The target was a hemerythrin-like domain-containing protein from Actinomycetes.

Target sequence: MSDFEITALVLAEHEVFRREFTALDDLPGEELAAAWEGLHAKLEVHAVAEEQLFYPLLAQEADGEQETAEGVHDHNEIRHAAAAVGEQQVGSDGWWEAVRNARQVNADHMAEEETDFFPPFKEAVDEEQREALGMQWLAFHDKHEEADGLSGDDAKVAEVVATEVPEGDPSL

Starting minibinder sequence: SQEEEDERIAEEMREKIREKREEKRALKAILRNNDDLDPETRAALEAELAELREDKRELLIELRAFKRRARARRRR

In silico complex, binder last:
Amino acid sequence: MSDFEITALVLAEHEVFRREFTALDDLPGEELAAAWEGLHAKLEVHAVAEEQLFYPLLAQEADGEQETAEGVHDHNEIRHAAAAVGEQQVGSDGWWEAVRNARQVNADHMAEEETDFFPPFKEAVDEEQREALGMQWLAFHDKHEEADGLSGDDAKVAEVVATEVPEGDPSL
Amino acid sequence: SQEEEDERIAEEMREKIREKREEKRALKAILRNNDDLDPETRAALEAELAELREDKRELLIELRAFKRRARARRRR
């Protein structure tokens, strides 16, 4: 069951992102736009799924208020970095510089979740509950693949932040 | 009150954590923006970054332990 609890599933998706960012380097130019758009959409679905299913319990059950604030801040930095890619001509030097920045910002965030956020979560949220969350994680991803992806629900993100981190601004 | 004092102590711990977080972010920015660093300099900065992460982790553990003790006092 360890392969289907939420932290294992989050880690598995982090590995997908590591592979997909690397794979961009090997694509012909005419494939870059579609590959990036697919990766960008997955990053957003991943961030929202964490904000709905992982971070509330990290804050509430694992005394992870500070980790939650940092993680939501990081998600917004990733969103900003990913949006900057769209401001560049695909395949240009500026486009690759923006992709490299998005890759690094995301990689730093993933490593911090894996190293610093997962241990207190696992200590506070037992395996049975993590497995139930894993089923919800899979259902969330199925819904958004069938529903033509997540359109970026800013109201939902704001609601999670306001509810789980009432001090607000991650200028922590 | 005890509740007010507990919150004051927790806020002091959060301030220390924010300071470590900001130092960590600044160092990560240096590493990202300087891809031509010589290997020894890069290794030294990476070691410093690892130390900051460990310091922050220890402060987070301390804060969690403090909050657990405060809750235990209130559950009676």

All structures and all effects of sequence changes described here were predicted by computation, not measured.

The first design carried Arg68Asn in the binder's second helix, and computed binding went down. Arg68 had only grazed target Asp63 and Glu123, and the variant could not be placed reliably. The arginine may have offered a longer-range attraction to those carboxylates that a neutral amide could not.

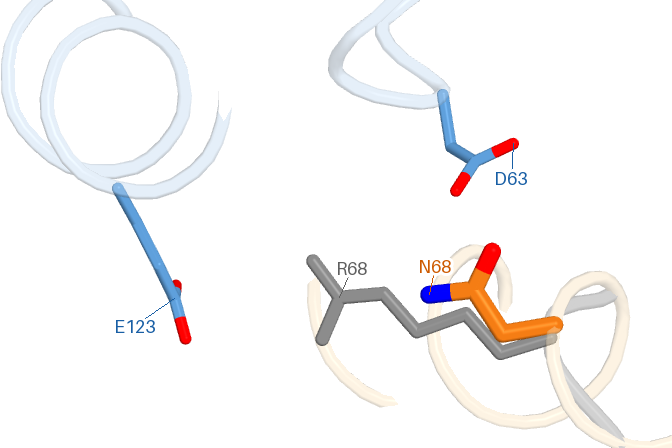
Arg68Asn laid onto the starting pose near target Asp63 and Glu123, with the old side chain gray, the new one orange and target residues blue. Each close-up shows one of several predicted models, with close polar atoms joined by dashes; some don't hold up in repeat predictions, and the text doesn't count them.

The starting sequence remained the template, the best design so far and the basis for the next. With Arg21Thr in the first helix and Arg71Lys in the second, computed binding went down. Arg21 had hydrogen-bonded to target Gln66, including its backbone, and lain against Glu70 in a salt bridge, while Arg71 had paired with target Asp63. No dependable pose emerged. Threonine lacks arginine's reach and charge, making it the likelier culprit, but the substitutions were not tested separately.

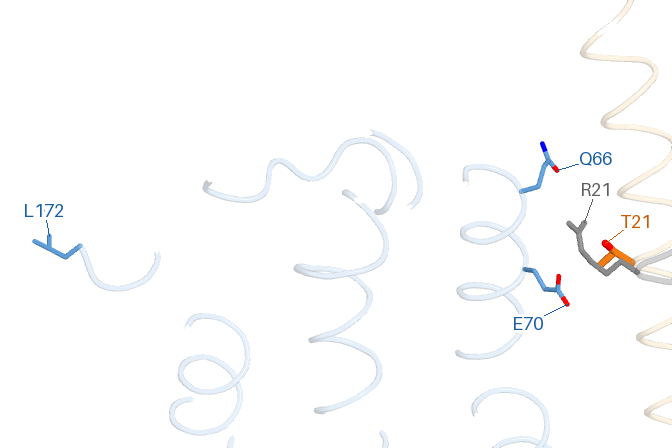
Arg21Thr with target Gln66, Glu70 and Leu172.

Combining Arg21Phe with Lys28Arg, both in the first helix, lowered computed binding. Phenylalanine could supply neither Arg21's hydrogen bonds to target Gln66 nor its salt bridge to Glu70, whereas position 28, which had just brushed target Asp108, kept its charge. That suggested a need for polar chemistry at position 21, though the variant's placement was uncertain.

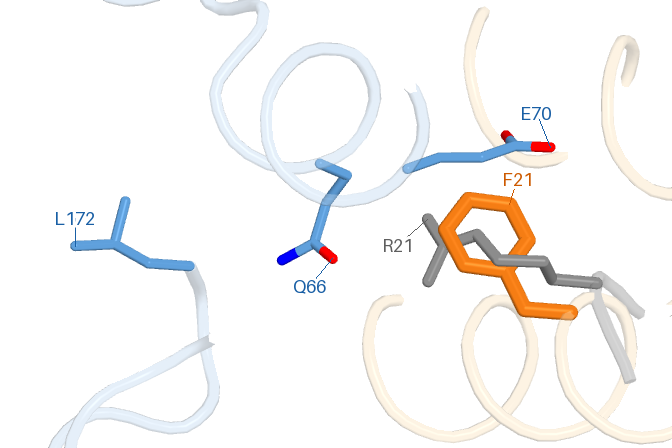
Arg21Phe with target Gln66, Glu70 and Leu172.

Arg57His, in the second helix, sent computed binding sharply down. Arg57 had formed a salt bridge with target Asp116. Histidine is shorter and mostly uncharged at neutral pH, so it probably could not sustain that pairing, although there was no trustworthy pose to confirm this.

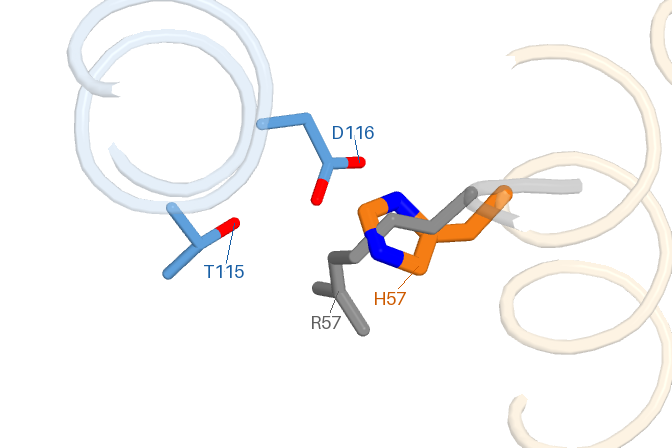
Arg57His beside target Thr115 and Asp116.

Farther along that helix came Lys67Gln, and computed binding fell. Lys67 had rested against target Asp63 and paired with its carboxylate. The variant's position was unresolved, but since glutamine is also fairly long and polar, the missing charge seemed the simplest explanation.

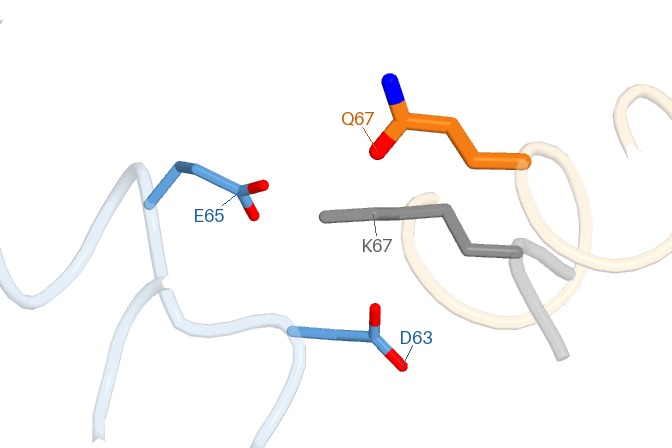
Lys67Gln near target Asp63 and Glu65.

With Arg32Lys, late in the first helix, computed binding went down. Arg32 had made a salt bridge to target Asp108, and the lysine design had no well-defined pose. Charge alone was apparently insufficient here; arginine's extra reach or its broad guanidinium group may have mattered.

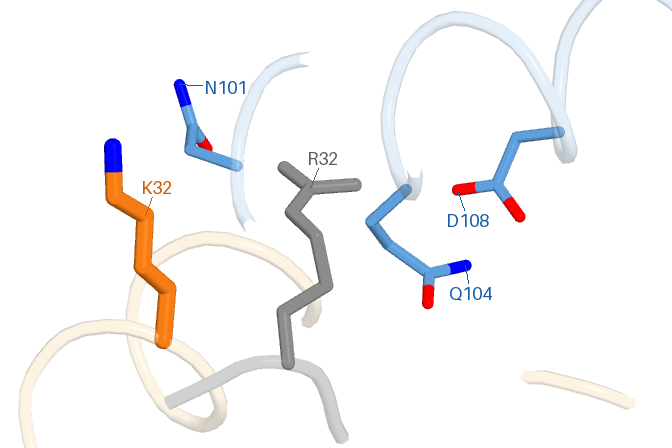
Arg32Lys with target Asn101, Gln104 and Asp108.

The next design paired Ile17Thr in the first helix with Arg68Phe in the second, and computed binding dropped steeply. Ile17 had made only glancing contact with target Gln66, as had Arg68 with target Asp63 and Glu123. Such marginal contacts did not explain so large a loss, and the modelled complex was too uncertain to help.

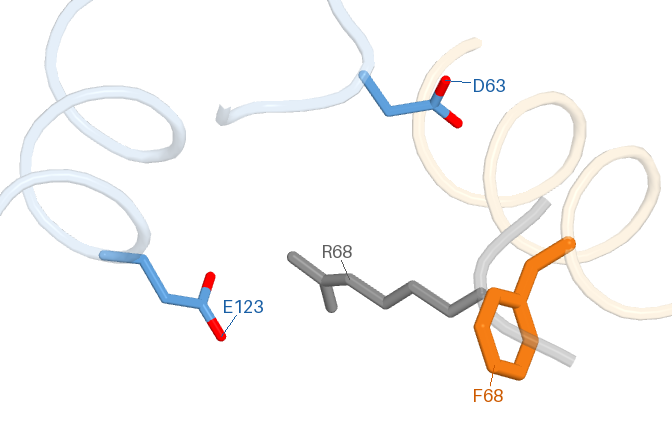
Arg68Phe near target Asp63 and Glu123.

Leu63Tyr, in the second helix, sent computed binding sharply up. Leucine had scarcely reached target Gln66, whereas tyrosine packed against it and hydrogen-bonded to target Glu65. The larger side chain seemed to close a gap, offering a flat ring to the glutamine and a hydroxyl suited to the polar surroundings. This design became the template.

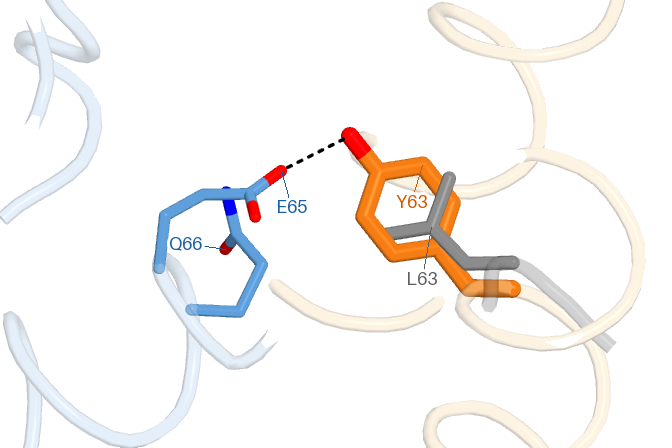
Leu63Tyr beside target Glu65 and Gln66.

On that background, the adjacent second-helix substitutions Lys56Arg and Arg57Glu brought computed binding far down. Lys56 had bridged target Glu70 and Glu112, and Arg57 had lain against target Asp116 in an ion pair. No reliable pose was found. A glutamate facing that aspartate would be expected to repel it, though the bulkier arginine at position 56 could also have contributed.

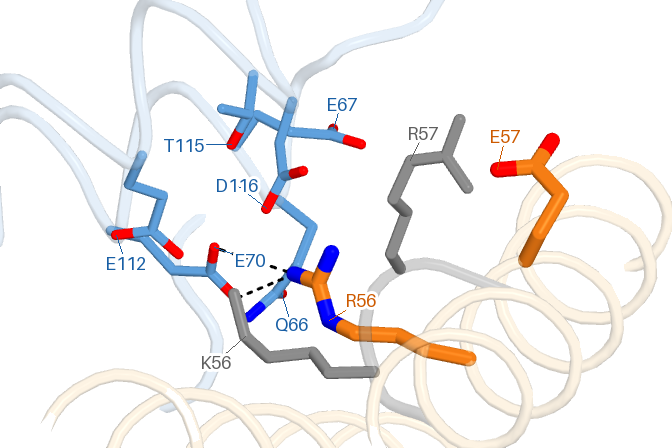
Lys56Arg and Arg57Glu with target Gln66, Glu67, Glu70, Glu112, Thr115 and Asp116.

Arg18Val in the first helix and Leu60Glu in the second together reduced computed binding. Leu60 had packed against target Gln66 and Glu67; glutamate still touched Glu67 but brought negative charge close to both it and target Glu70. Binder Arg21 also lost its salt bridge to Glu70. Val18 brushed target Gln66 where arginine had had no stable partner, and binder Ile17 settled against the same glutamine. Repulsion at position 60 plausibly outweighed that added packing.

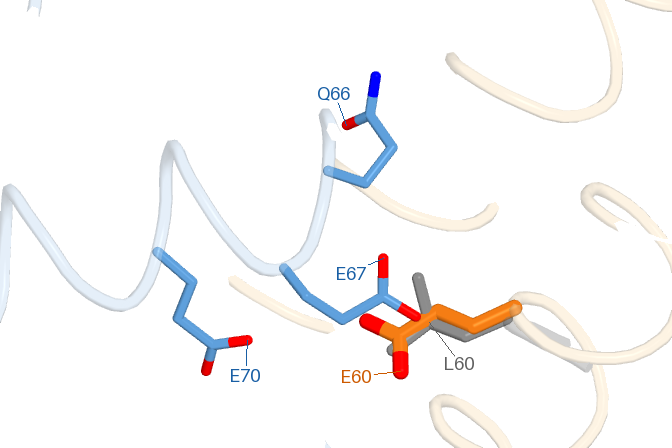
Leu60Glu among target Gln66, Glu67 and Glu70.

When Arg64Tyr and Arg68Glu were introduced in the second helix, computed binding went down a long way. Arg64 had packed against target Asp63 and Pro120 while pairing with Glu67, and Arg68 had skimmed Asp63. The variant could not be positioned with confidence. Losing the salt bridge, adding an acid near the target's acidic loop, or both could have been responsible.

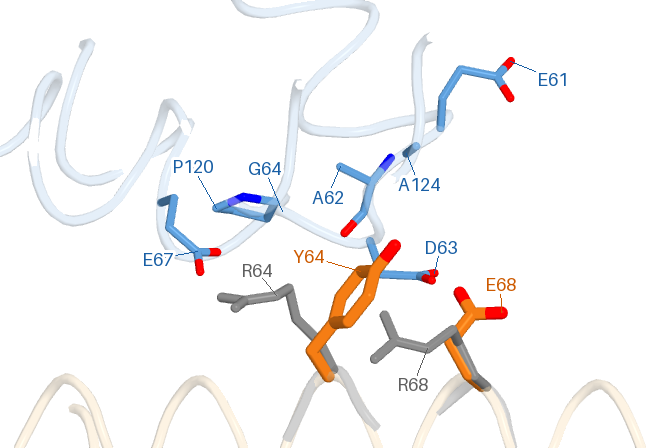
Arg64Tyr and Arg68Glu laid onto the template's pose, with target residues including Asp63, Glu67 and Pro120.

Arg57His together with Arg64Asp also cut computed binding heavily. These removed the arginines that had paired with target Asp116 and Glu67, respectively, and left the pose in doubt. Aspartate probably suited this acidic patch poorly, but Arg57His alone had already been very costly on the earlier template, so the share due to Arg64Asp was unclear.

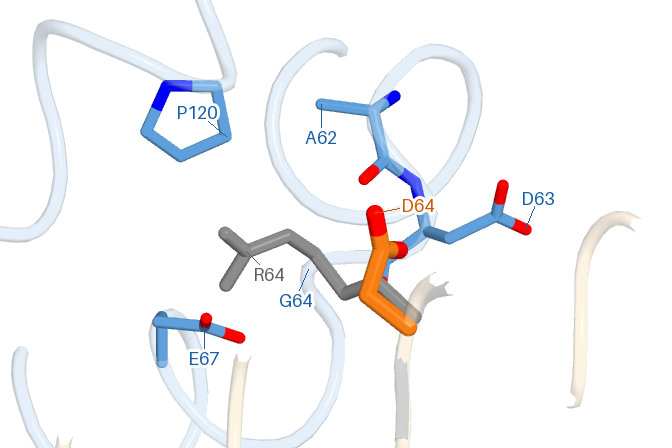
Arg64Asp laid onto the template's pose, with target Ala62, Asp63, Gly64, Glu67 and Pro120.

For Lys28Asn with Arg68Tyr, computed binding fell sharply. In this template Lys28 had packed against target Asp108 and formed a salt bridge with it. The variant adopted a different pose, in which Asn28 met target Ala111 and Tyr68 had no consistent partner. Loss of the charge at position 28 may have let the binder shift, although the tyrosine's role could not be separated.

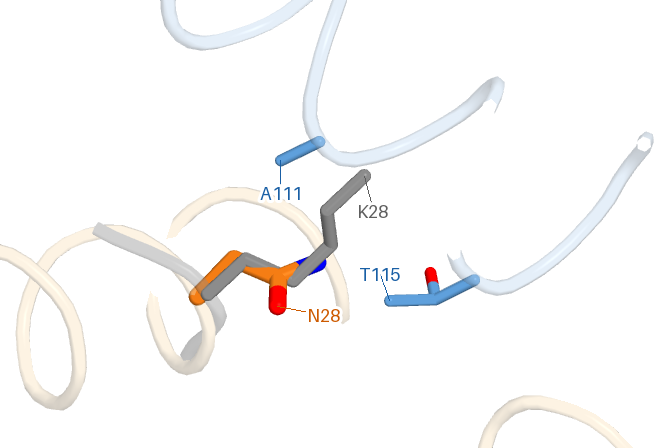
Lys28Asn with target Ala111 and Thr115, the template laid onto the variant's pose.

Glu7Ala in the first helix and Arg53Met in the second together raised computed binding. Position 7 made no persistent contact before or after, and methionine gave up Arg53's salt bridge to target Asp108 without finding a steady replacement. Binder Arg32, however, now paired with Asp108 and packed against target Gln104 and Val105, while binder Arg21 lost its salt bridge to target Glu70. Arg53 may have competed with Arg32, or removing Glu7 may have eased repulsion from the acidic target. Both substitutions were carried into the new template.

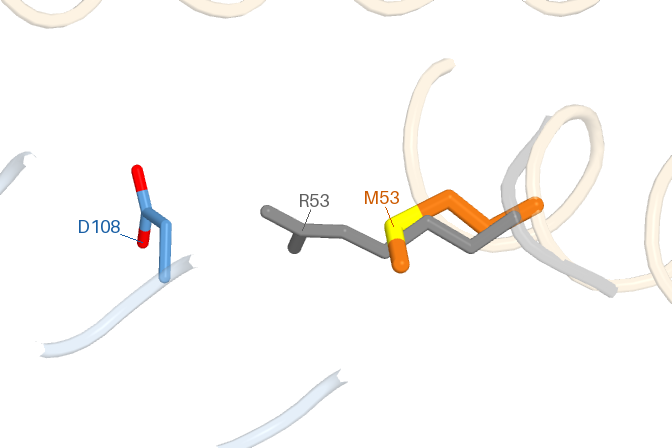
Arg53Met near target Asp108.

Tyr63Asn came next, and computed binding went steeply down. The template's tyrosine had lain against target Gln66; with asparagine the binder sat differently, and the new side chain only grazed target Asp116. Since both leucine and asparagine fared much worse than tyrosine, the ring's size and reach probably mattered more than hydrophobicity or polarity alone.

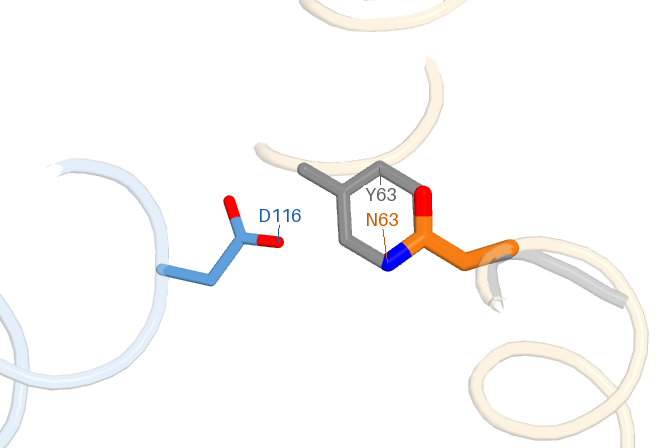
Tyr63Asn with target Asp116, the template laid onto the variant's pose.

The charge reversal Lys67Glu produced a large fall in computed binding. Lys67 had packed against target Asp63, hydrogen-bonded to its backbone and paired with target Glu65. Glutamate retained only a faint contact with Asp63. Binder Arg68 picked up a salt bridge to that aspartate, but Arg32 lost its own to target Asp108. Taken with Lys67Gln, this pointed to a preference for positive charge at position 67.

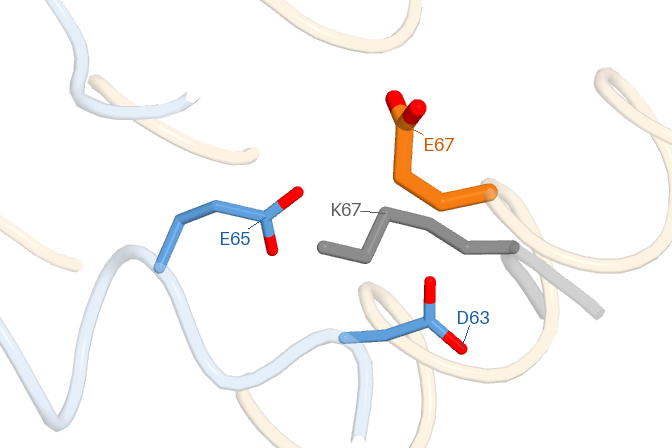
Lys67Glu near target Asp63 and Glu65.

With Arg25Tyr and Lys28Arg in the first helix, computed binding went up. Tyr25 packed against target His73, as arginine had. Lys28 had merely rested on target Asp108 in this template, whereas Arg28 kept that contact and formed salt bridges to Asp108 and Glu112. Binder Arg32 also gained a salt bridge to target Glu77. A guanidinium spanning neighbouring carboxylates and an aromatic ring against histidine were both plausible gains, but neither was isolated; Lys28Arg had earlier accompanied a loss when paired with Arg21Phe. Both new substitutions were kept.

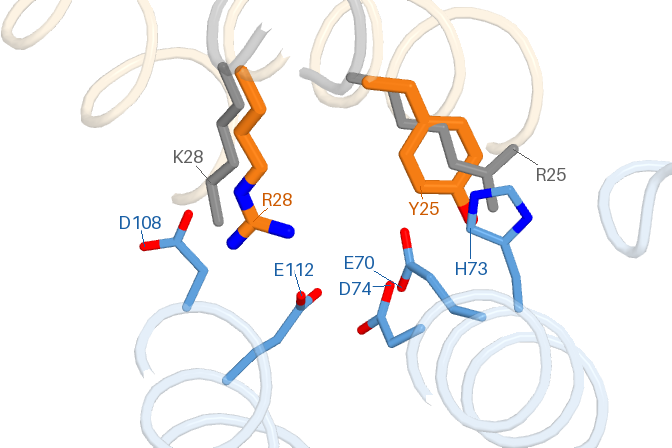
Lys28Arg and Arg25Tyr with target Glu70, His73, Asp74, Asp108 and Glu112.

That design was the best overall, carrying Glu7Ala, Arg25Tyr, Lys28Arg, Arg53Met and Leu63Tyr. Its computed binding stood far above that of the starting sequence, and its interface was predicted with confidence.

Final sequence: SQEEEDARIAEEMREKIREKREEKYALRAILRNNDDLDPETRAALEAELAELMEDKRELLIEYRAFKRRARARRRR

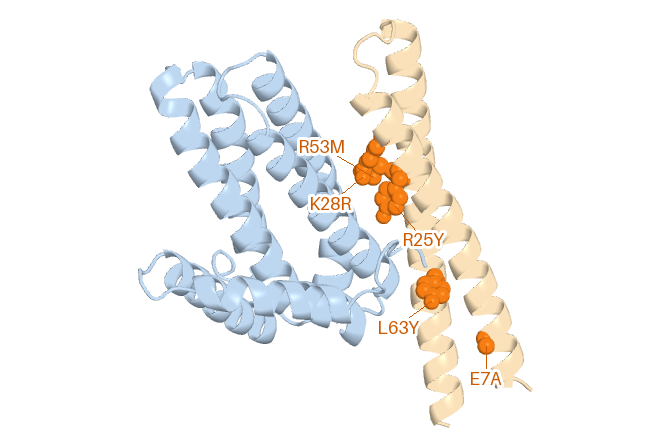
The whole final complex, with the target pale blue, the binder pale orange and the side chains that differ from the start as orange spheres.

Overall, the predictions favored long, positively charged side chains along both binder helices, facing the target's acidic surface. On the first helix, Lys24 paired with target Glu70 and Glu112, Arg28 with Asp108 and Glu112, and Arg32 with Glu77, while Arg21 hydrogen-bonded to target Gln66. On the second, Lys56 paired with target Glu70 and Glu112, Arg57 with Asp116, Arg64 with Glu67, Lys67 with Glu65, and Arg71 with Asp63. Single substitutions supported arginine at positions 32 and 57 and lysine at 67 most directly.

Between those charges, the predictions favored uncharged packing residues, above all tyrosine at binder position 63 against target Glu65 and Gln66. Leu60 against target Gln66 and Glu67, Tyr25 against His73, and Met53, which in the final complex rested on Glu112, had support only from paired substitutions. The changes to avoid, on this computed evidence, were shortening or neutralizing the basic residues at 21, 32, 57, 64 and 67, shrinking Tyr63, and placing acids at 57, 60, 64 or 67, where they would face the target's own carboxylates.